User: This nanobody is designed against a pyocin immunity protein from Burkholderiales, possibly one domain of it.

Target: MDTDQLVSFLGHSSVHGALDAFLSAHGITRRPRLSDSYPYKVATPVPGLALAFEDSAQVQALHMARKSDGEFVLHELYFDCDPKKHSGAFFQGLLPLGMGAARSMAQIEAALGTPRVRRDTTNPRFPGLFASYLAKEGIVVQLKFTDAEGSALKFVRVGLLDSRHVAQGLA

Starting nanobody: QVQLQESGGGLVQAGGSLRLSCAVSGITVSELLFYWYRQAPGKQRELVAIILVNGSTIYADSAKGRFTISRDNTKNTVYLQMDNLKPEDTAVYYCNALFFFDSYWGQGTQVTVSS

Folding the sequences together gives this model.
Amino acid sequence: MDTDQLVSFLGHSSVHGALDAFLSAHGITRRPRLSDSYPYKVATPVPGLALAFEDSAQVQALHMARKSDGEFVLHELYFDCDPKKHSGAFFQGLLPLGMGAARSMAQIEAALGTPRVRRDTTNPRFPGLFASYLAKEGIVVQLKFTDAEGSALKFVRVGLLDSRHVAQGLA
Amino acid sequence: QVQLQESGGGLVQAGGSLRLSCAVSGITVSELLFYWYRQAPGKQRELVAIILVNGSTIYADSAKGRFTISRDNTKNTVYLQMDNLKPEDTAVYYCNALFFFDSYWGQGTQVTVSS
């Protein structure tokens, strides 16, 4: 699955023809429904990769830049990269936006440069370095590492810029 | 085990005030993203307010200027102060917490605003 092509679909609705065809071609047959529990997450056959959709009311309230009409907008890609997950249940593919095979903060910085935000967590229940980037054209990248040194990724979130990112200073 | 319990709903006259509480157990509120939603009969669930990890707040247009979301880390509780209530605010109010992709919901509390 081409993760840069998925990034190109951010802002399109679940009924947008090209996105719908792309998802179907990759064996993703479920689409978000209002009856689903929030958040509107769609699992993929790729371990550790999930798609998040947002309903139109939230898209409007959070000022997300949508690209097509429809009730549900693809607003975020979630990559669970935590290598401590057993049975290979984590994302081992190529990350989008030039991150590729990078898995440490040093490798991410080599690919993306200096992050807009870099902070250690002080809460011992949720350790690990956090970093965020404002990538291209209203795309925010948020990264969490398993430790304060940034030795290994825990997750990557790639999503549309919205009011929550702005309010938190992440973009 | 994470649990959310709403309280503070009830019957109130138009123009009145209520404070809703969302008591959280099993996890520290300071690391969570919190939402208040509401759902009136026959309508879709709608966003009311958000409090972010850094304490910043976001309000839906229908709530802006009348409602205030807040957090008390010592009581592990999130609040929704609702002032100048209108009959249109009648709904079941839910708190929702996100920790990464893990979502936790309360049972809901009824707010009824009479004219």

How does it sit?

Reply: All structures and binding effects here are computed, with no experimental test. Numbering is sequential along each chain, not an antibody scheme.

CDR1 meets the target's Asn123, Phe126 and Arg164. CDR2 lies along the target helix bearing Arg164, Ala167 and Gln168, while CDR3 lays phenylalanines against target Lys41, Tyr78, Phe126 and Phe155. The framework reaches target Leu34, Tyr38 and Gln58.

User: What do Y35I, I58F and F100L do together?

Reply: Binder Tyr35 hydrogen-bonds to target Arg164, binder Ile58 rests against target Leu62, Ser163 and Arg164, and binder Phe100 touches target Phe155. The design scores far below the start. It has no reliable pose, and although losing the hydrogen bond may matter, no single substitution can be blamed.

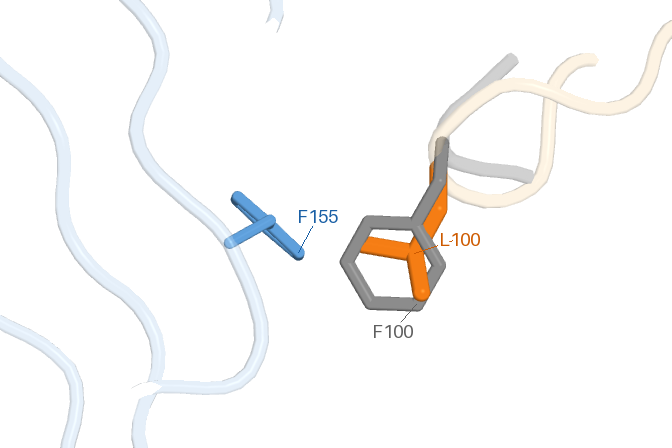
F100L is overlaid on the earlier pose near target Phe155, with the old side chain gray, the new orange and the target blue. Only one of the repeated predictions is pictured each time, with dashes for its possible hydrogen bonds; a bond that most other predictions lack is treated as absent in the text.

User: What about S30D?

Reply: Ser30 in CDR1 has no steady partner on the target. The design ranks about level with the start, which remains the running best. Aspartate finds no lasting contact either, which probably explains the tolerance.

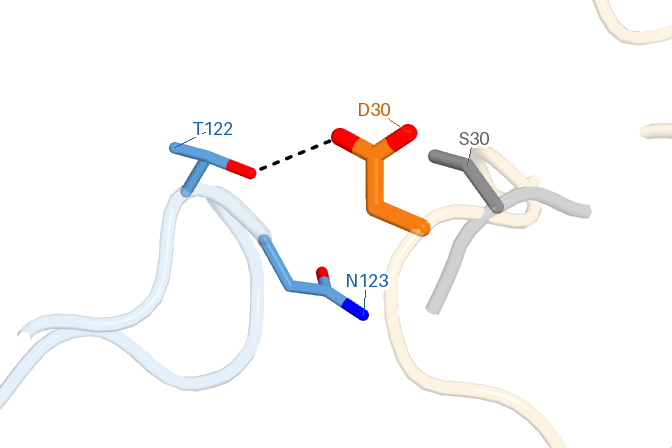
S30D is shown with target Thr122 and Asn123.

User: And S56L?

Reply: Ser56 in CDR2 touches target Ala167 and hydrogen-bonds to its backbone. The substitution is computed to be unfavorable. Its new contacts are uncertain, but leucine has no hydroxyl to offer that backbone, a plausible cost.

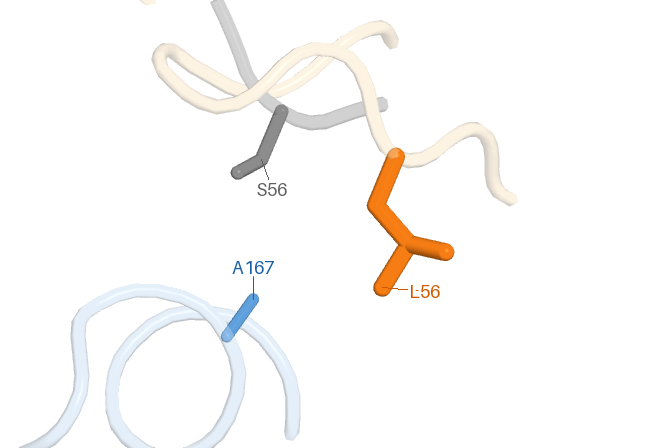
S56L appears beside target Ala167.

User: How does E31N fare?

Reply: Glu31 in CDR1 leans on target Asn123. The ranking is essentially unchanged, so glutamate stays. Asparagine keeps the contact, and binder Arg45 picks up target Tyr38, suggesting that the negative charge is dispensable in this setting.

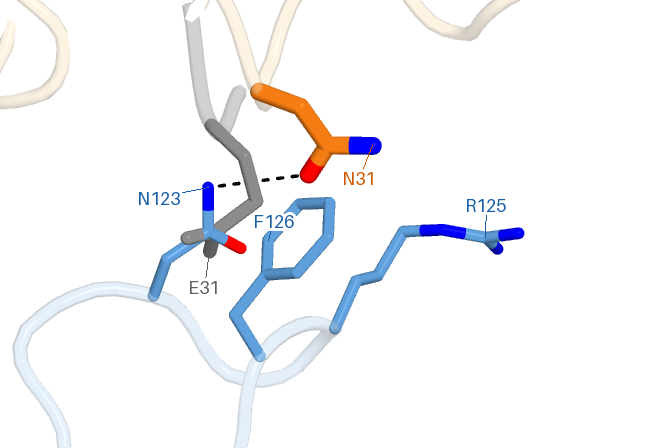
E31N is shown with target Asn123, Arg125 and Phe126.

User: What happens with I58V?

Reply: Ile58 in CDR2 spans target Leu62, Ser163 and Arg164. With valine, the design ranks lower than the running best. No dependable pose emerges, though a side chain one carbon smaller may fill this space less well.

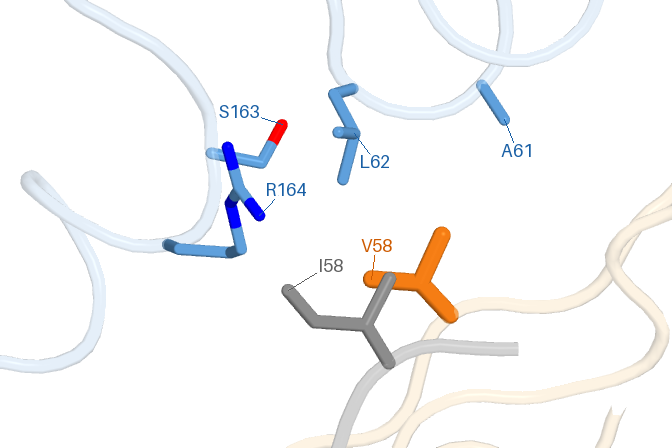
I58V appears among target Ala61, Leu62, Ser163 and Arg164.

User: And F101V?

Reply: Phe101 in CDR3 lies against target Lys41 and Tyr78. This design scores below the running best. Its placement is unresolved, but short, branched valine may be unable to cover the surface the ring reaches.

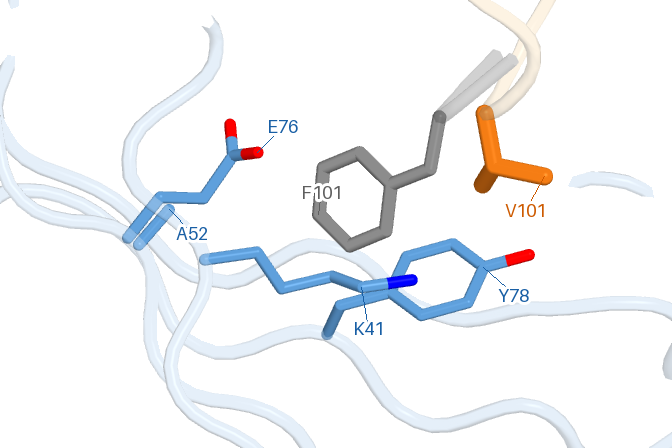
F101V is overlaid on the earlier pose near target Lys41 and Tyr78.

User: What about combining I27S, Y35W and S56T?

Reply: Binder Ile27 touches target Phe126, while binder Tyr35 and Ser56 hydrogen-bond to target Arg164 and Ala167, respectively. The combination is computed to be strongly unfavorable. It cannot be placed reliably. Both triple designs so far replace binder Tyr35, hinting that it matters, but neither isolates it.

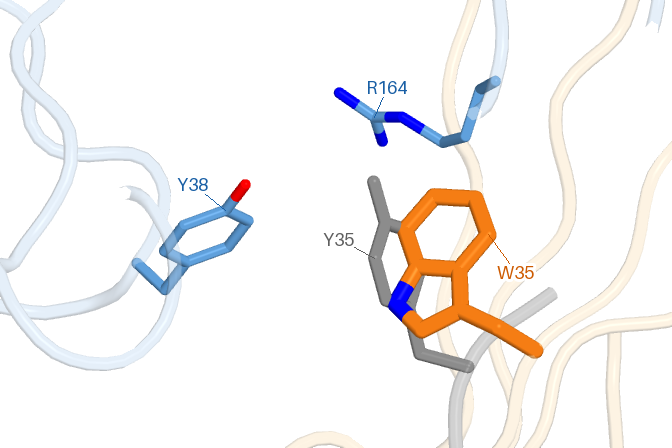
Y35W is shown with target Tyr38 and Arg164.

User: What does I58N do?

Reply: It replaces the binder isoleucine that contacts target Leu62, Ser163 and Arg164. The design ranks far lower than the running best. With no trustworthy pose, one can only infer that a polar amide suits this spot poorly.

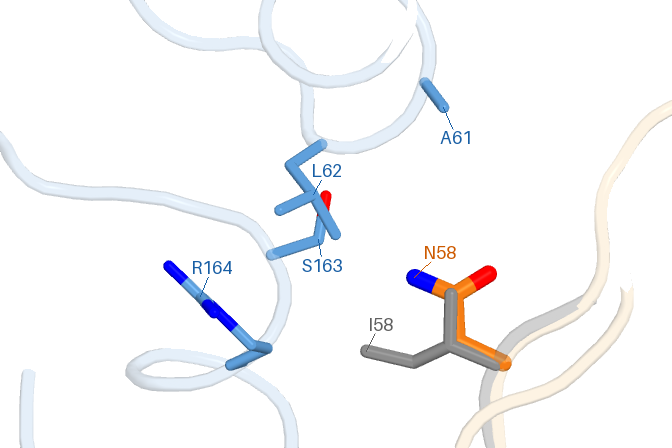
I58N is overlaid on the earlier pose near target Leu62, Ser163 and Arg164.

User: And I27E?

Reply: Ile27 in CDR1 sits against target Phe126. The design scores about even with the running best and is not carried forward. Glutamate hydrogen-bonds to target Asn123 and forms a salt bridge with target Arg125, which also bonds to the backbone of binder Gly26. These gains may merely offset the lost hydrophobic contact and the cost of shedding water.

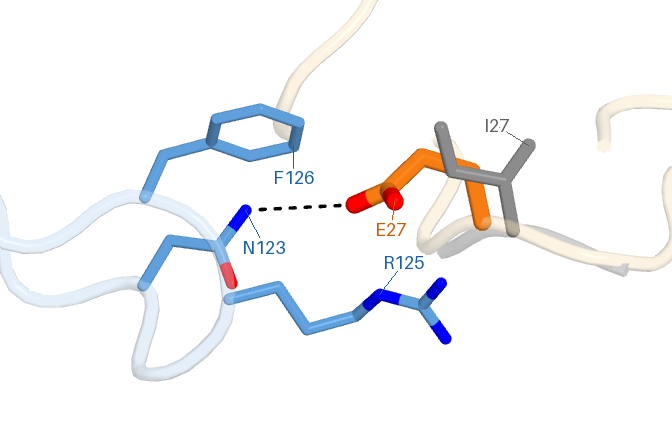
I27E appears with target Asn123, Arg125 and Phe126.

User: How about I58L?

Reply: Binder Ile58, against target Leu62, Ser163 and Arg164, becomes its isomer. Leucine scores below the running best. The pose is again uncertain, but since size and hydrophobicity are preserved, isoleucine's particular shape seems to count.

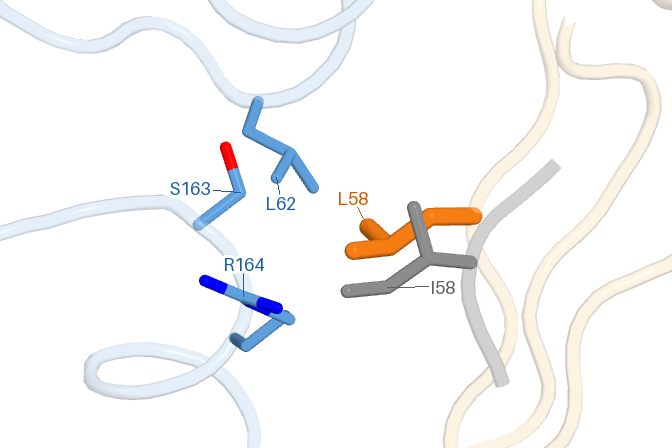
I58L is shown with target Leu62, Ser163 and Arg164.

User: What comes of L33I?

Reply: Leu33 in CDR1 makes no consistent target contact. The design ranks higher and becomes the running best. Isoleucine only grazes target Gln168. Elsewhere, binder Arg45 meets target Tyr38, binder Trp105 hydrogen-bonds to that tyrosine's backbone, and binder Ser103 reaches target Pro39, while binder Leu47 leaves target Gln58. The benefit may come indirectly, from a shift in how the nanobody sits.

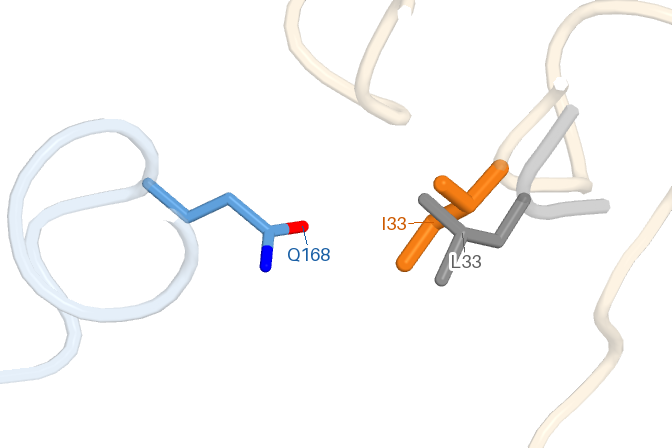
L33I appears near target Gln168.

User: And I50V?

Reply: Ile50 in CDR2 presses against target Arg164. Relative to the L33I design, shortening it is computed to be unfavorable. Valine loses that contact, binder Asn54 loses its hold on target Ala167 and Gln168, and binder Ser103 leaves target Pro39. The extra carbon probably helps seat CDR2 on the helix.

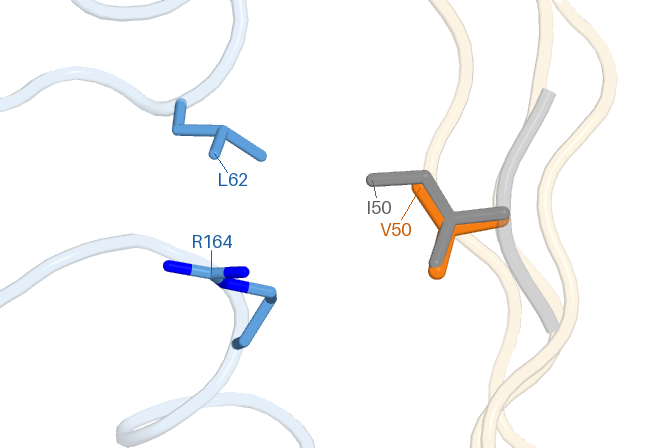
I50V is shown with target Leu62 and Arg164.

User: What does F99I do?

Reply: Phe99 in CDR3 touches target Phe126. This design scores far above the running best and replaces it, keeping L33I. Isoleucine has no steady target contact here, but binder Ile27, Leu32 and Leu98 gain contacts with target Arg125, Phe126 and Pro39, respectively. Binder Arg45, Ile58 and Ser103 lose theirs with target Tyr40, Leu62 and Pro39. Removing the ring may let CDR1 settle closer, though the contacts do not clearly explain so large a gain.

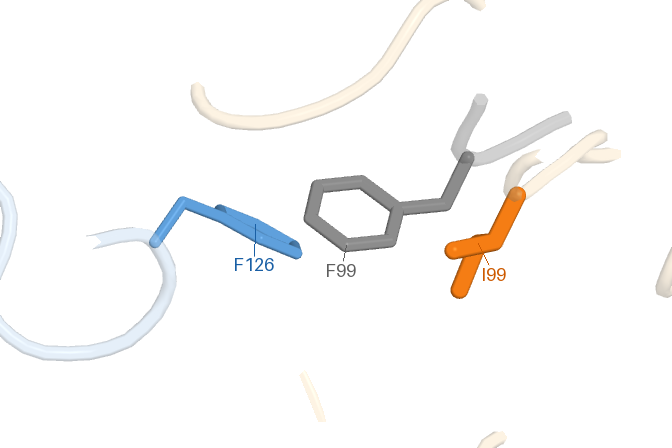
F99I appears beside target Phe126.

User: What about L98E, F100E and F101L together?

Reply: In the running best, binder Leu98 touches target Pro39, and binder Phe100 touches target Tyr78 and Phe155. Binder Phe101 covers target Pro39, Lys41, Ala50, Ala52 and Tyr78. The combination is computed to be favorable, and all three substitutions join the running best.

Binder Glu100 forms salt bridges with target Lys144 and Lys154 and lies against target Phe126 and Phe155. Binder Leu101 contacts target Asp80, Phe155 and Arg157, with its backbone hydrogen-bonded to target Lys41. Binder Glu98 only brushes target Arg157 and Arg164. In CDR1, Thr28 and Glu31 gain hydrogen bonds to the target loop around Asn123. Matching acidic side chains to a basic surface is a likely reason, but no substitution can take the credit alone.

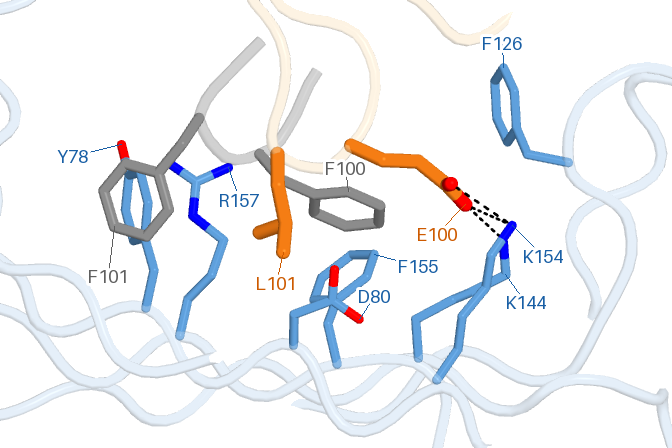
F100E and F101L are shown, with the old binder overlaid on the new pose, near target Tyr78, Lys144, Lys154, Phe155 and Arg157.

User: And S30D in this background?

Reply: The backbone of binder Ser30 now hydrogen-bonds to target Asn123. The design ranks about the same as the running best, so serine stays. Aspartate only skims that asparagine, suggesting that the bond contributes little.

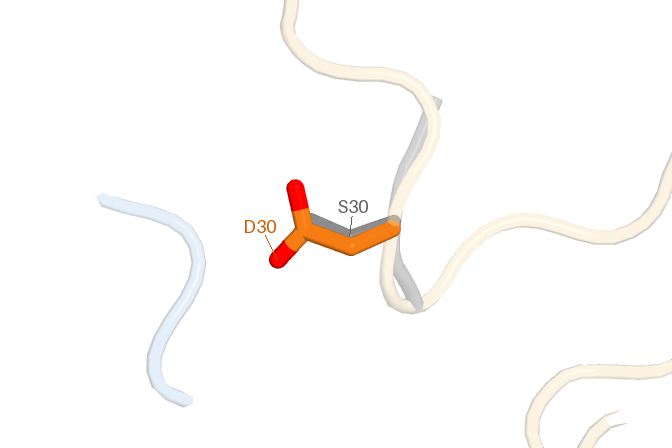
S30D is shown with no target residue close enough to draw.

User: Which design is best overall?

Reply: The one carrying L33I, L98E, F99I, F100E and F101L, which ranks far higher than the start and has a confidently predicted interface.

Its sequence: QVQLQESGGGLVQAGGSLRLSCAVSGITVSELIFYWYRQAPGKQRELVAIILVNGSTIYADSAKGRFTISRDNTKNTVYLQMDNLKPEDTAVYYCNAEIELDSYWGQGTQVTVSS

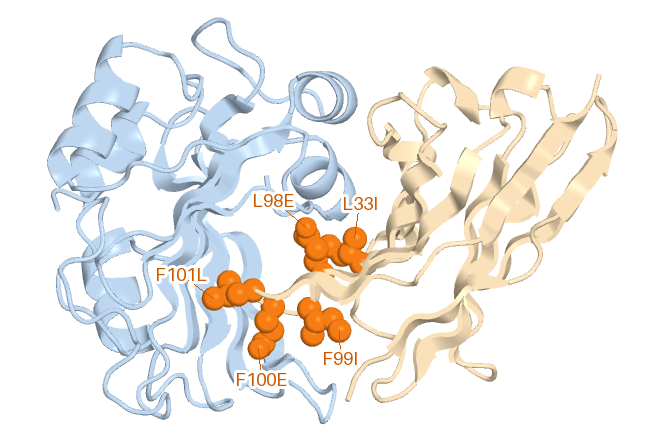
The whole complex shows the target in pale blue, the binder in pale orange and the substituted side chains as orange spheres.

User: What does this target want from a binder?

Reply: Around target Arg164, the predictions favor keeping binder Ile50 and Ile58, and probably Tyr35, with small polar Ser56 nearby. They favor isoleucine at binder positions 33 and 99, apparently for indirect reasons, although Ile99 does touch target Phe126 in the best design. In CDR3 they favor Glu98, Glu100 and Leu101 as a set, facing the target's basic strands and Phe155. CDR1 holds the target loop from Thr122 to Phe126 and tolerates some polar substitutions, while framework Tyr37 and Trp105, never varied, hydrogen-bond to target Gln58 and Tyr38.

On the binder, the predictions argue against valine at 50 or 101, leucine at 56, and a smaller, differently branched or polar side chain at 58.